Side-chain edits in a minibinder for an MmcQ-like protein

The target is an MmcQ-like protein: MTRDEVIAWCLAQPGAVETYPFGEHVLVVKVTGKAFAYIGFAENSIALRCGVTAEEAAAVRARHPDAMRPMGYQSRHGWNTITLDSSIPDAELQELLAASYDHARS

The starting minibinder, our first parent sequence: LREVFRRLLRAFAAVARADPEVAEQLFSGRRYRSSREFFARLGEVLREYARRQPRAFRRLTGLTAGELEELIRRVSQ

Structure prediction before any mutation:
């Protein structure tokens, strides 16, 4: 999936809100006031919540170690950064997006 | 994000929330090699929805058919 496809998918979700809390270089999509996707324009990357713990996030990263890395401090709460280099199958990336969305609205 | 792209994405989001089958027309079985290819398809999906349901399109998006065509034209450039 391209970055524009990810944006379109995220904004189509019920209750999704487009925000720019850090300026125009990062789109933060929220639901119920909670972020579920960070979309970076400078590095062609996104960040998603892949669980609730660092261990859960690491398990997801292990599936795609060249495309995924910890999202800094937020990795303690399940967040990973993903480079959109087409290495992750579209169906799997959509499942990760859906899981992050479900975490935010639960 | 460029204003033209943002307006098209917001229009799509509004329609897709009201009619989830619209998202399927964009994502199901489709692969896009570029933003140009993606926005060309997005424009087609929106144009077809606006043709089928012109009043719903105007209500959901706030766009006239002419405004939609201008956005599609600008994205193609």
């Amino acid at each position: 999936m391209t970055r524009d496809e990810v944006i379109a998918w995220c904004l189509a979700q019920p209750g999704a809100v487009e925000t720019y809390p850090f300026g125009e270089h990062v789109l933060v999509v929220k639901v119920t006031g909670k972020a579920f996707a960070y979309i970076g324009f400078a590095e062609n990357s996104i960040a998603l919540r892949c669980g609730v713990t660092a261990e859960e996030a690491a398990a997801v990263r292990a599936r795609h170690p060249d495309a995924m890395r910890p999202m800094g401090y937020q990795s303690r709460h399940g967040w990973n950064t993903i480079t959109l280099d087409s290495s992750i199958p579209d169906a799997e990336l959509q499942e990760l997006l859906a899981a992050s969305y479900d975490h935010a609205r639960s | 994000l460029r204003e033209v792209f943002r307006r098209l994405l917001r229009a799509f989001a509004a329609v897709a929330r009201a009619d989830p089958e619209v998202a399927e027309q964009l994502f199901s079985g489709r692969r896009y090699r570029s933003s140009r290819e993606f926005f060309a398809r997005l424009g087609e999906v929106l144009r077809e929805y606006a043709r089928r349901q012109p009043r719903a399109f105007r209500r959901l998006t706030g766009l006239t058919a002419g405004e939609l065509e201008e956005l599609i034209r600008r994205v193609s450039q």

Every structure and outcome here is a computed prediction, and none comes from an experiment.

Problem: Binder Leu26, in helix 2, has no consistent contact with the target. Is predicted binding preserved in the p.Leu26Phe variant?

Solution: No, it is predicted to fall, and no reliable pose emerges. The contacts don't explain why. We keep Leu26.

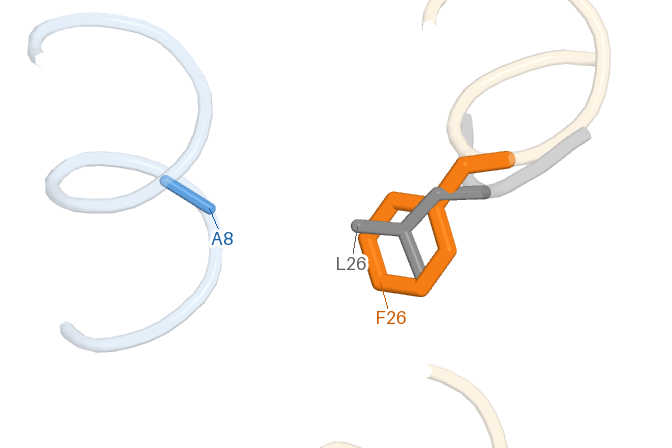
The p.Leu26Phe edit near target Ala8, with the old side chain gray, the new one orange and the target's residues blue. In every panel, a dashed line is a polar contact in that particular model; the text follows the consensus of the predictions, so the two can differ.

Problem: Binder Phe39, in helix 3, rests against target Asp4. What outcome do you expect for p.Phe39His relative to the parent sequence?

Solution: Binding is likely improved, and the edit carries forward. His39 hydrogen-bonds to target Asp4, plausibly suiting a carboxylate better than a nonpolar ring does. Binder Ser35 loses its own bond to that aspartate, while binder Phe5, Leu9 and Phe12 gain contact with target Asp4, Leu11 and Ala12, respectively.

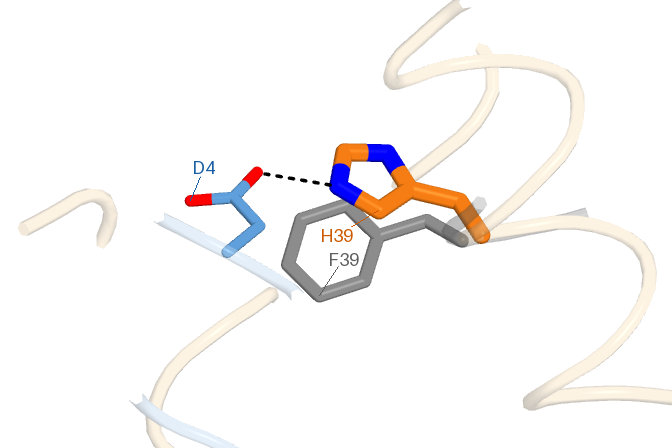
The p.Phe39His edit beside target Asp4.

Problem: Binder Phe38, in helix 3, covers Asp4, Glu5 and Ala8 on a target helix. Could you tell me whether p.Phe38Asn improves predicted affinity?

Solution: No, predicted affinity drops sharply, and the binder cannot be placed with confidence. A small polar amide probably cannot replace the ring's broad packing surface. Phe38 stays.

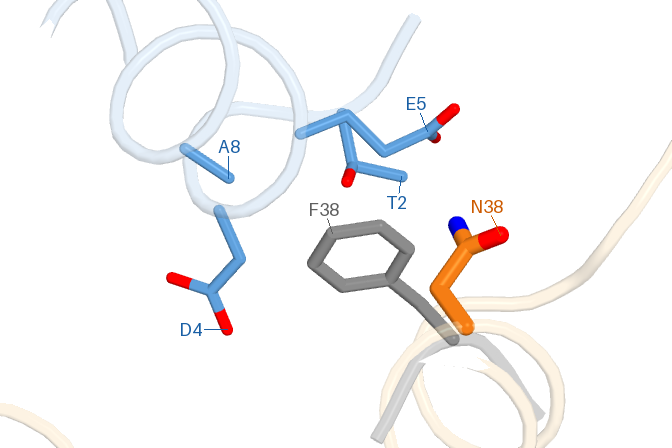
The p.Phe38Asn variant overlaid on the parent's pose, with target Thr2, Asp4, Glu5 and Ala8.

Problem: Binder Leu9, in helix 1, touches target Ile7, Ala8 and Leu11. Does p.Leu9Ile make the modelled binder less effective?

Solution: No, it is predicted to be more effective, and it becomes the parent sequence. Ile9 still meets target Ile7 and Ala8 but trades Leu11 for Asp4. Binder His39 adds packing against target Asp4, while binder Phe5 leaves that residue and binder Leu1 leaves target Phe41. Branching nearer the backbone may fit this stretch of helix better.

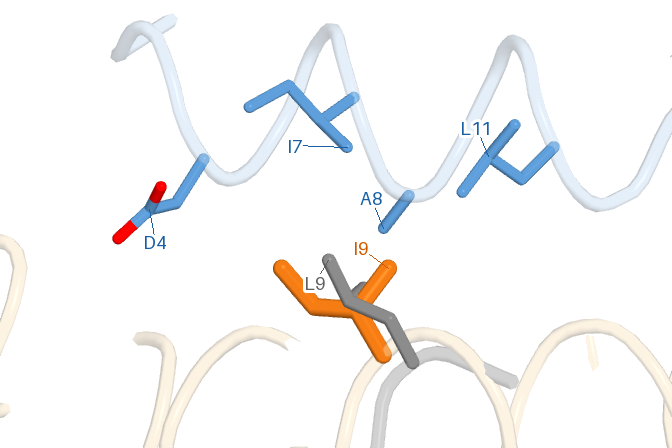
The p.Leu9Ile edit among target Asp4, Ile7, Ala8 and Leu11.

Problem: This round returns to binder Phe38, lying across target Asp4, Glu5 and Ala8. Is predicted binding preserved with p.Phe38Thr?

Solution: No, computed binding is reduced. Thr38 touches target Asp4 and Glu5 and hydrogen-bonds to Thr2, but misses Ala8. Binder Arg6 and Phe27 gain contact with target Tyr20 and Met1, respectively. These additions apparently do not repay the loss of the ring, so we retain Phe38.

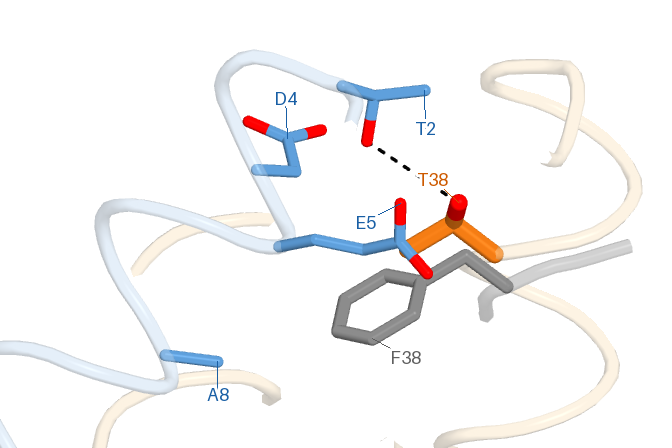
The p.Phe38Thr edit with target Thr2, Asp4, Glu5 and Ala8.

Problem: Binder Ile9 sits against target Asp4, Ile7 and Ala8. How is p.Ile9Ala expected to compare with the parent sequence?

Solution: Binding is likely much impaired, and no dependable pose is found. A lone methyl group presumably leaves empty the space that isoleucine fills. Ile9 stays.

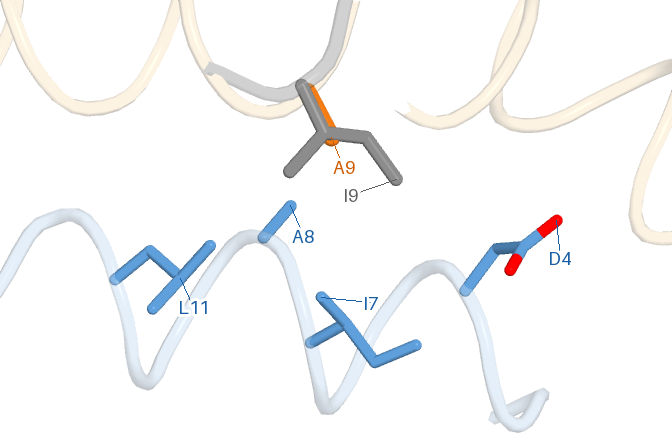
The p.Ile9Ala variant overlaid on the parent's pose, with target Asp4, Ile7, Ala8 and Leu11.

Problem: In binder helix 1, Ile9 meets target Asp4, Ile7 and Ala8, and one turn along, Ala13 meets target Leu11. Can you say whether p.Ile9Tyr/p.Ala13Asp improves predicted affinity?

Solution: No, predicted affinity falls steeply, leaving the placement uncertain. Tyrosine may be too bulky, and aspartate may put a charge against a nonpolar surface, but this round cannot separate the two. Neither is kept.

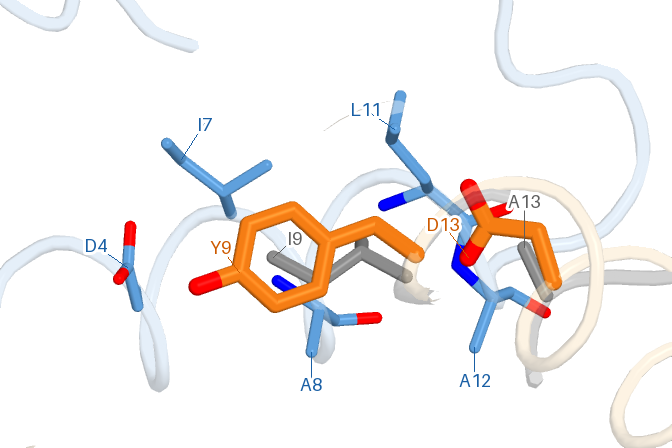
The p.Ile9Tyr/p.Ala13Asp variant overlaid on the parent's pose, with target Asp4, Ile7, Ala8, Leu11 and Ala12.

Problem: Binder Ala23, in helix 2, makes no lasting contact with the target. Does p.Ala23Phe render the modelled binder less effective?

Solution: No, it is predicted to be far more effective, and we adopt it. Phe23 reaches target Trp9 and Ala12, and binder Arg17 gains contact with target Gln13. The ring probably extends the interface by burying nonpolar surface beyond alanine's reach.

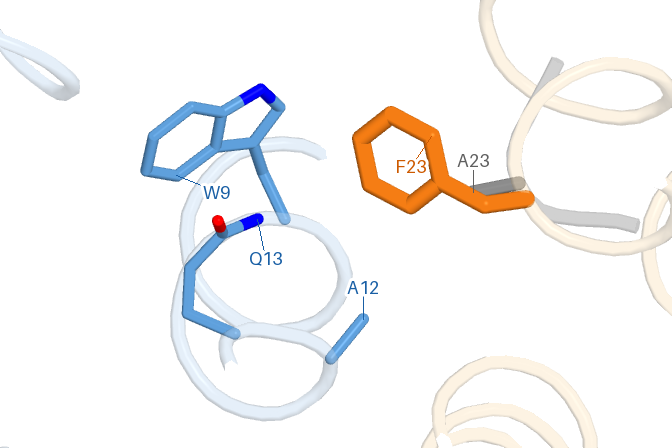
The p.Ala23Phe edit with target Trp9, Ala12 and Gln13.

Problem: Binder Phe27, also in helix 2, leans on target Ala8 and Trp9. Does predicted binding hold up in the p.Phe27Trp variant?

Solution: No, predicted binding is greatly reduced. Trp27 touches the same residues, and binder Ser35 gains a hydrogen bond to target Asp4, so the contacts don't account for the loss. Perhaps the site is particular about ring shape. Phe27 remains.

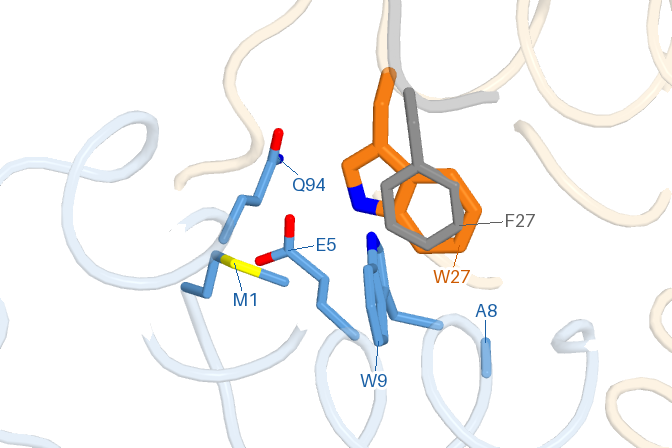
The p.Phe27Trp edit with target Met1, Glu5, Ala8, Trp9 and Gln94.

Problem: Binder Ala13 lies against target Leu11. What is the expected outcome of p.Ala13Tyr relative to the parent sequence?

Solution: Binding is likely impaired. The pose shifts, and Tyr13 meets target Ala12 and Pro14 instead. Binder Leu1 picks up target Ile7, Glu18 and Tyr20, but binder Arg6 loses target Tyr20 and Phe41, and binder Ile9 loses target Asp4. The large ring seems to push helix 1 out of place, so we keep Ala13.

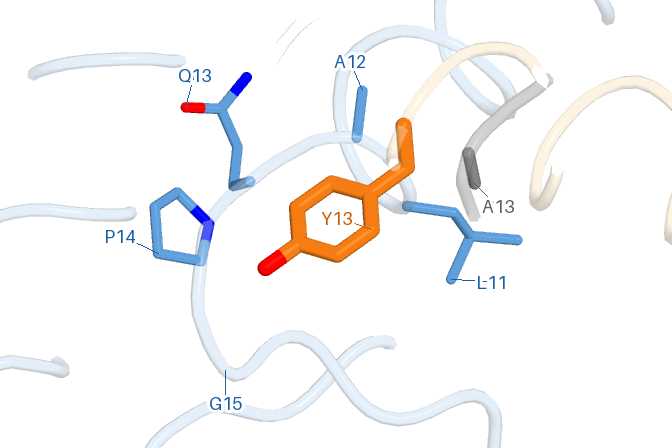
The p.Ala13Tyr edit with target Leu11, Ala12, Gln13, Pro14 and Gly15.

Problem: Binder Ala16, in helix 1, only grazes target Ala12, while binder Phe27 contacts target Ala8 and Trp9. Would you tell me whether p.Ala16Ile/p.Phe27Ile raises predicted affinity?

Solution: No, computed affinity drops a long way, with no trustworthy pose. Crowding at binder position 16, loss of the ring at 27, or both could be responsible. We discard the pair.

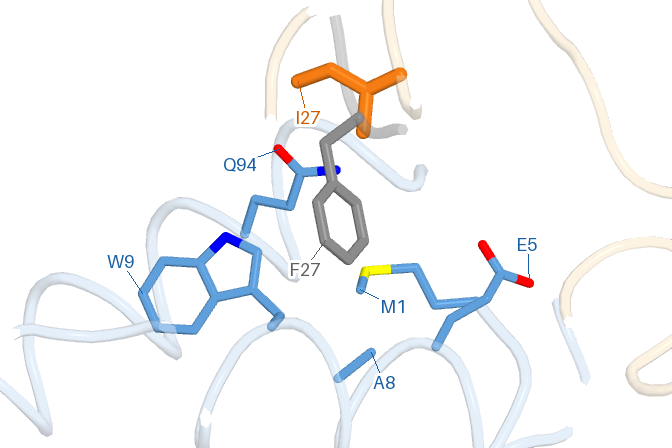
The p.Phe27Ile edit overlaid on the parent's pose, with target Met1, Glu5, Ala8, Trp9 and Gln94.

Problem: Now take binder Phe27 alone, still against target Ala8 and Trp9. Does p.Phe27Val make the modelled binder less effective?

Solution: Yes, it is predicted to be far less effective. The binder adopts a different pose, with Val27 against target Ala62. Valine is probably too short to fill the original site. Since both larger and smaller replacements fare badly, the fit appears specific, and Phe27 stays.

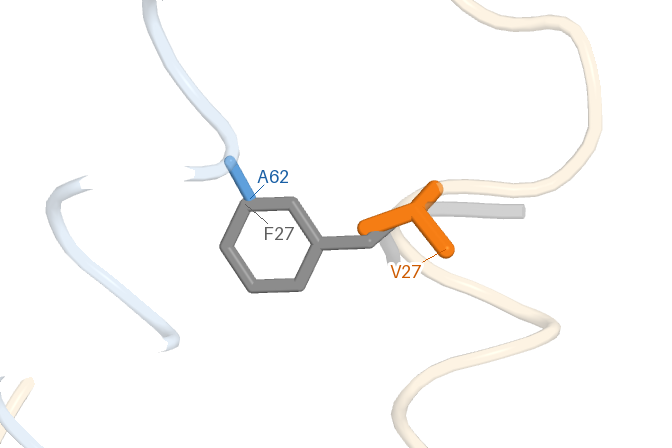
The p.Phe27Val edit near target Ala62, with the parent laid onto the variant's pose.

Problem: Binder Phe12, in helix 1, touches target Ala8, and binder His39 both packs against and hydrogen-bonds to target Asp4. Is predicted binding preserved with p.Phe12Tyr/p.His39Gln?

Solution: No, it is predicted to be much weaker. Tyr12 still meets target Ala8, but Gln39 only brushes target Asp4, which loses binder Ile9 and gains binder Phe5. A buried hydroxyl or a looser hold on the aspartate might be the cause, though neither edit is isolated. Both are dropped.

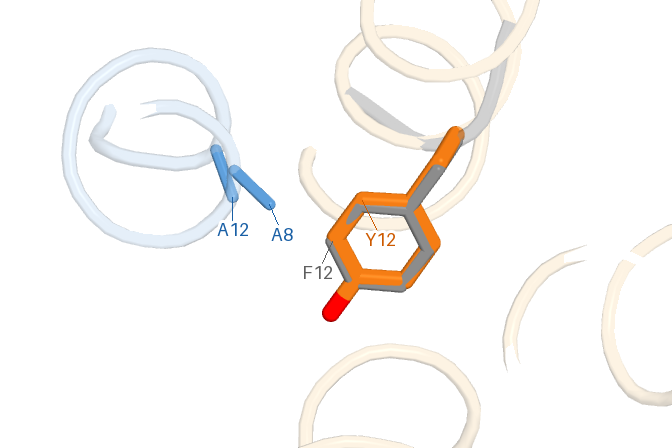
The p.Phe12Tyr edit with target Ala8 and Ala12.

Problem: Binder Ile9 nestles among target Asp4, Ile7 and Ala8. What outcome would you expect from p.Ile9Glu?

Solution: Binding is likely far poorer than for the parent sequence, and no convincing pose appears. Glutamate presumably brings a negative charge onto nonpolar surface, right beside an acidic target residue. We retain Ile9.

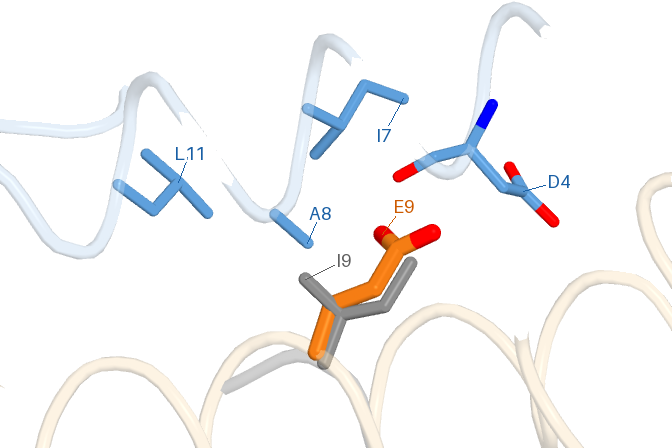
The p.Ile9Glu variant overlaid on the parent's pose, with target Asp4, Ile7, Ala8 and Leu11.

Problem: Binder Arg17, in helix 1, hydrogen-bonds to the backbone of target Leu11 and lies along target Ala12 and Gln13. Could you say whether p.Arg17Leu improves predicted affinity?

Solution: No, modelled affinity drops sharply. Leu17 touches only target Pro14, and binder Arg6 loses contact with target Phe41. Leucine's side chain cannot donate a hydrogen bond, which probably costs an anchor at the end of the target helix. Arg17 stays.

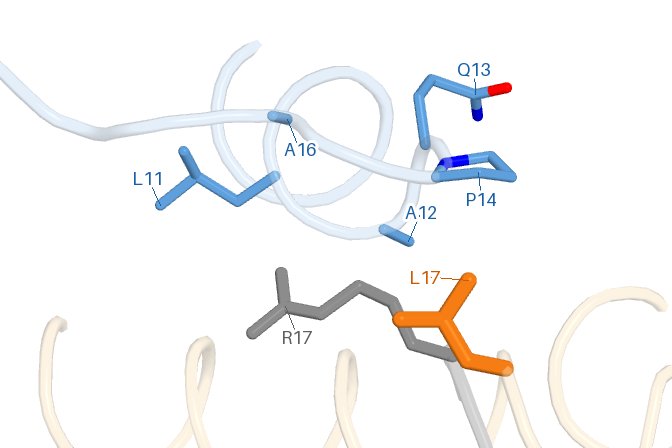
The p.Arg17Leu edit with target Leu11, Ala12, Gln13, Pro14 and Ala16.

Problem: Binder Arg6, in helix 1, touches target Ile7 and Phe41, forms a salt bridge with Glu18 and hydrogen-bonds to Tyr20. Binder His39 packs against and hydrogen-bonds to target Asp4. Does p.Arg6Met/p.His39Phe render the modelled binder less effective?

Solution: No, it is predicted to be more effective, and both edits carry forward. Met6 keeps only target Ile7, Phe39 rests on target Asp4 without a hydrogen bond, and binder Arg2 now reaches target Phe41. Methionine may suit its nonpolar neighbour, but the contacts alone don't explain the gain. Neither edit can take sole credit, and histidine outranks phenylalanine when position 39 is edited alone in an earlier parent sequence.

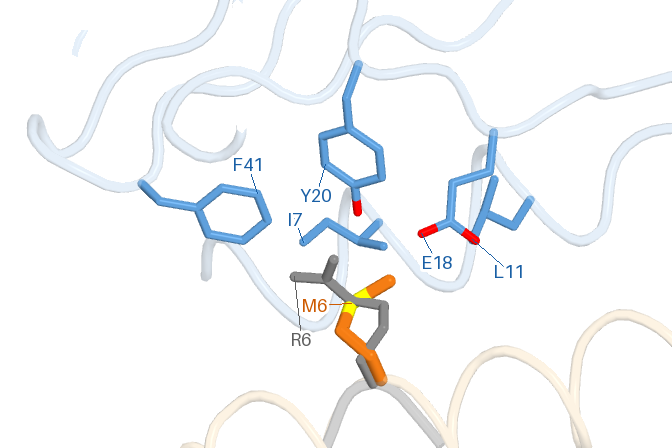
The p.Arg6Met edit with target Ile7, Leu11, Glu18, Tyr20 and Phe41.

The best design overall differs from the start by p.Arg6Met/p.Leu9Ile/p.Ala23Phe. It ranks far above the start in the predictions, with a confidently modelled interface: LREVFMRLIRAFAAVARADPEVFEQLFSGRRYRSSREFFARLGEVLREYARRQPRAFRRLTGLTAGELEELIRRVSQ

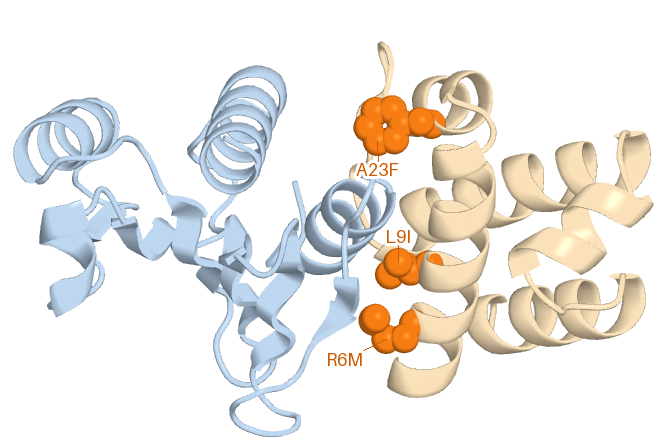
The whole final complex, with the target pale blue, the binder pale orange and side chains that differ from the start as orange spheres.

So what does this target want? The predictions favor closely fitted nonpolar cover along its helix from Asp4 to Ala12. On the binder, that means isoleucine at 9, phenylalanine at 23 and 27 against target Trp9, phenylalanine at 38, and a small residue at 13. Binder Phe12 adds packing on target Ala8, though it is never edited alone.

Around this core, the predictions favor binder Arg17 bonding to the target backbone. The best model also pairs binder Arg10 with target Glu18, binder Tyr32 with target Glu5 and binder Ser35 with target Asp4, all untested by edits. Binder position 39 can take histidine, or phenylalanine alongside Met6.

The predictions disfavor shrinking or charging binder position 9, a bulky ring at 13 or 26, resizing Phe27, small polar residues at 38, and leucine at 17. Added hydrogen bonds do not appear to make up for a poorer fit in the core.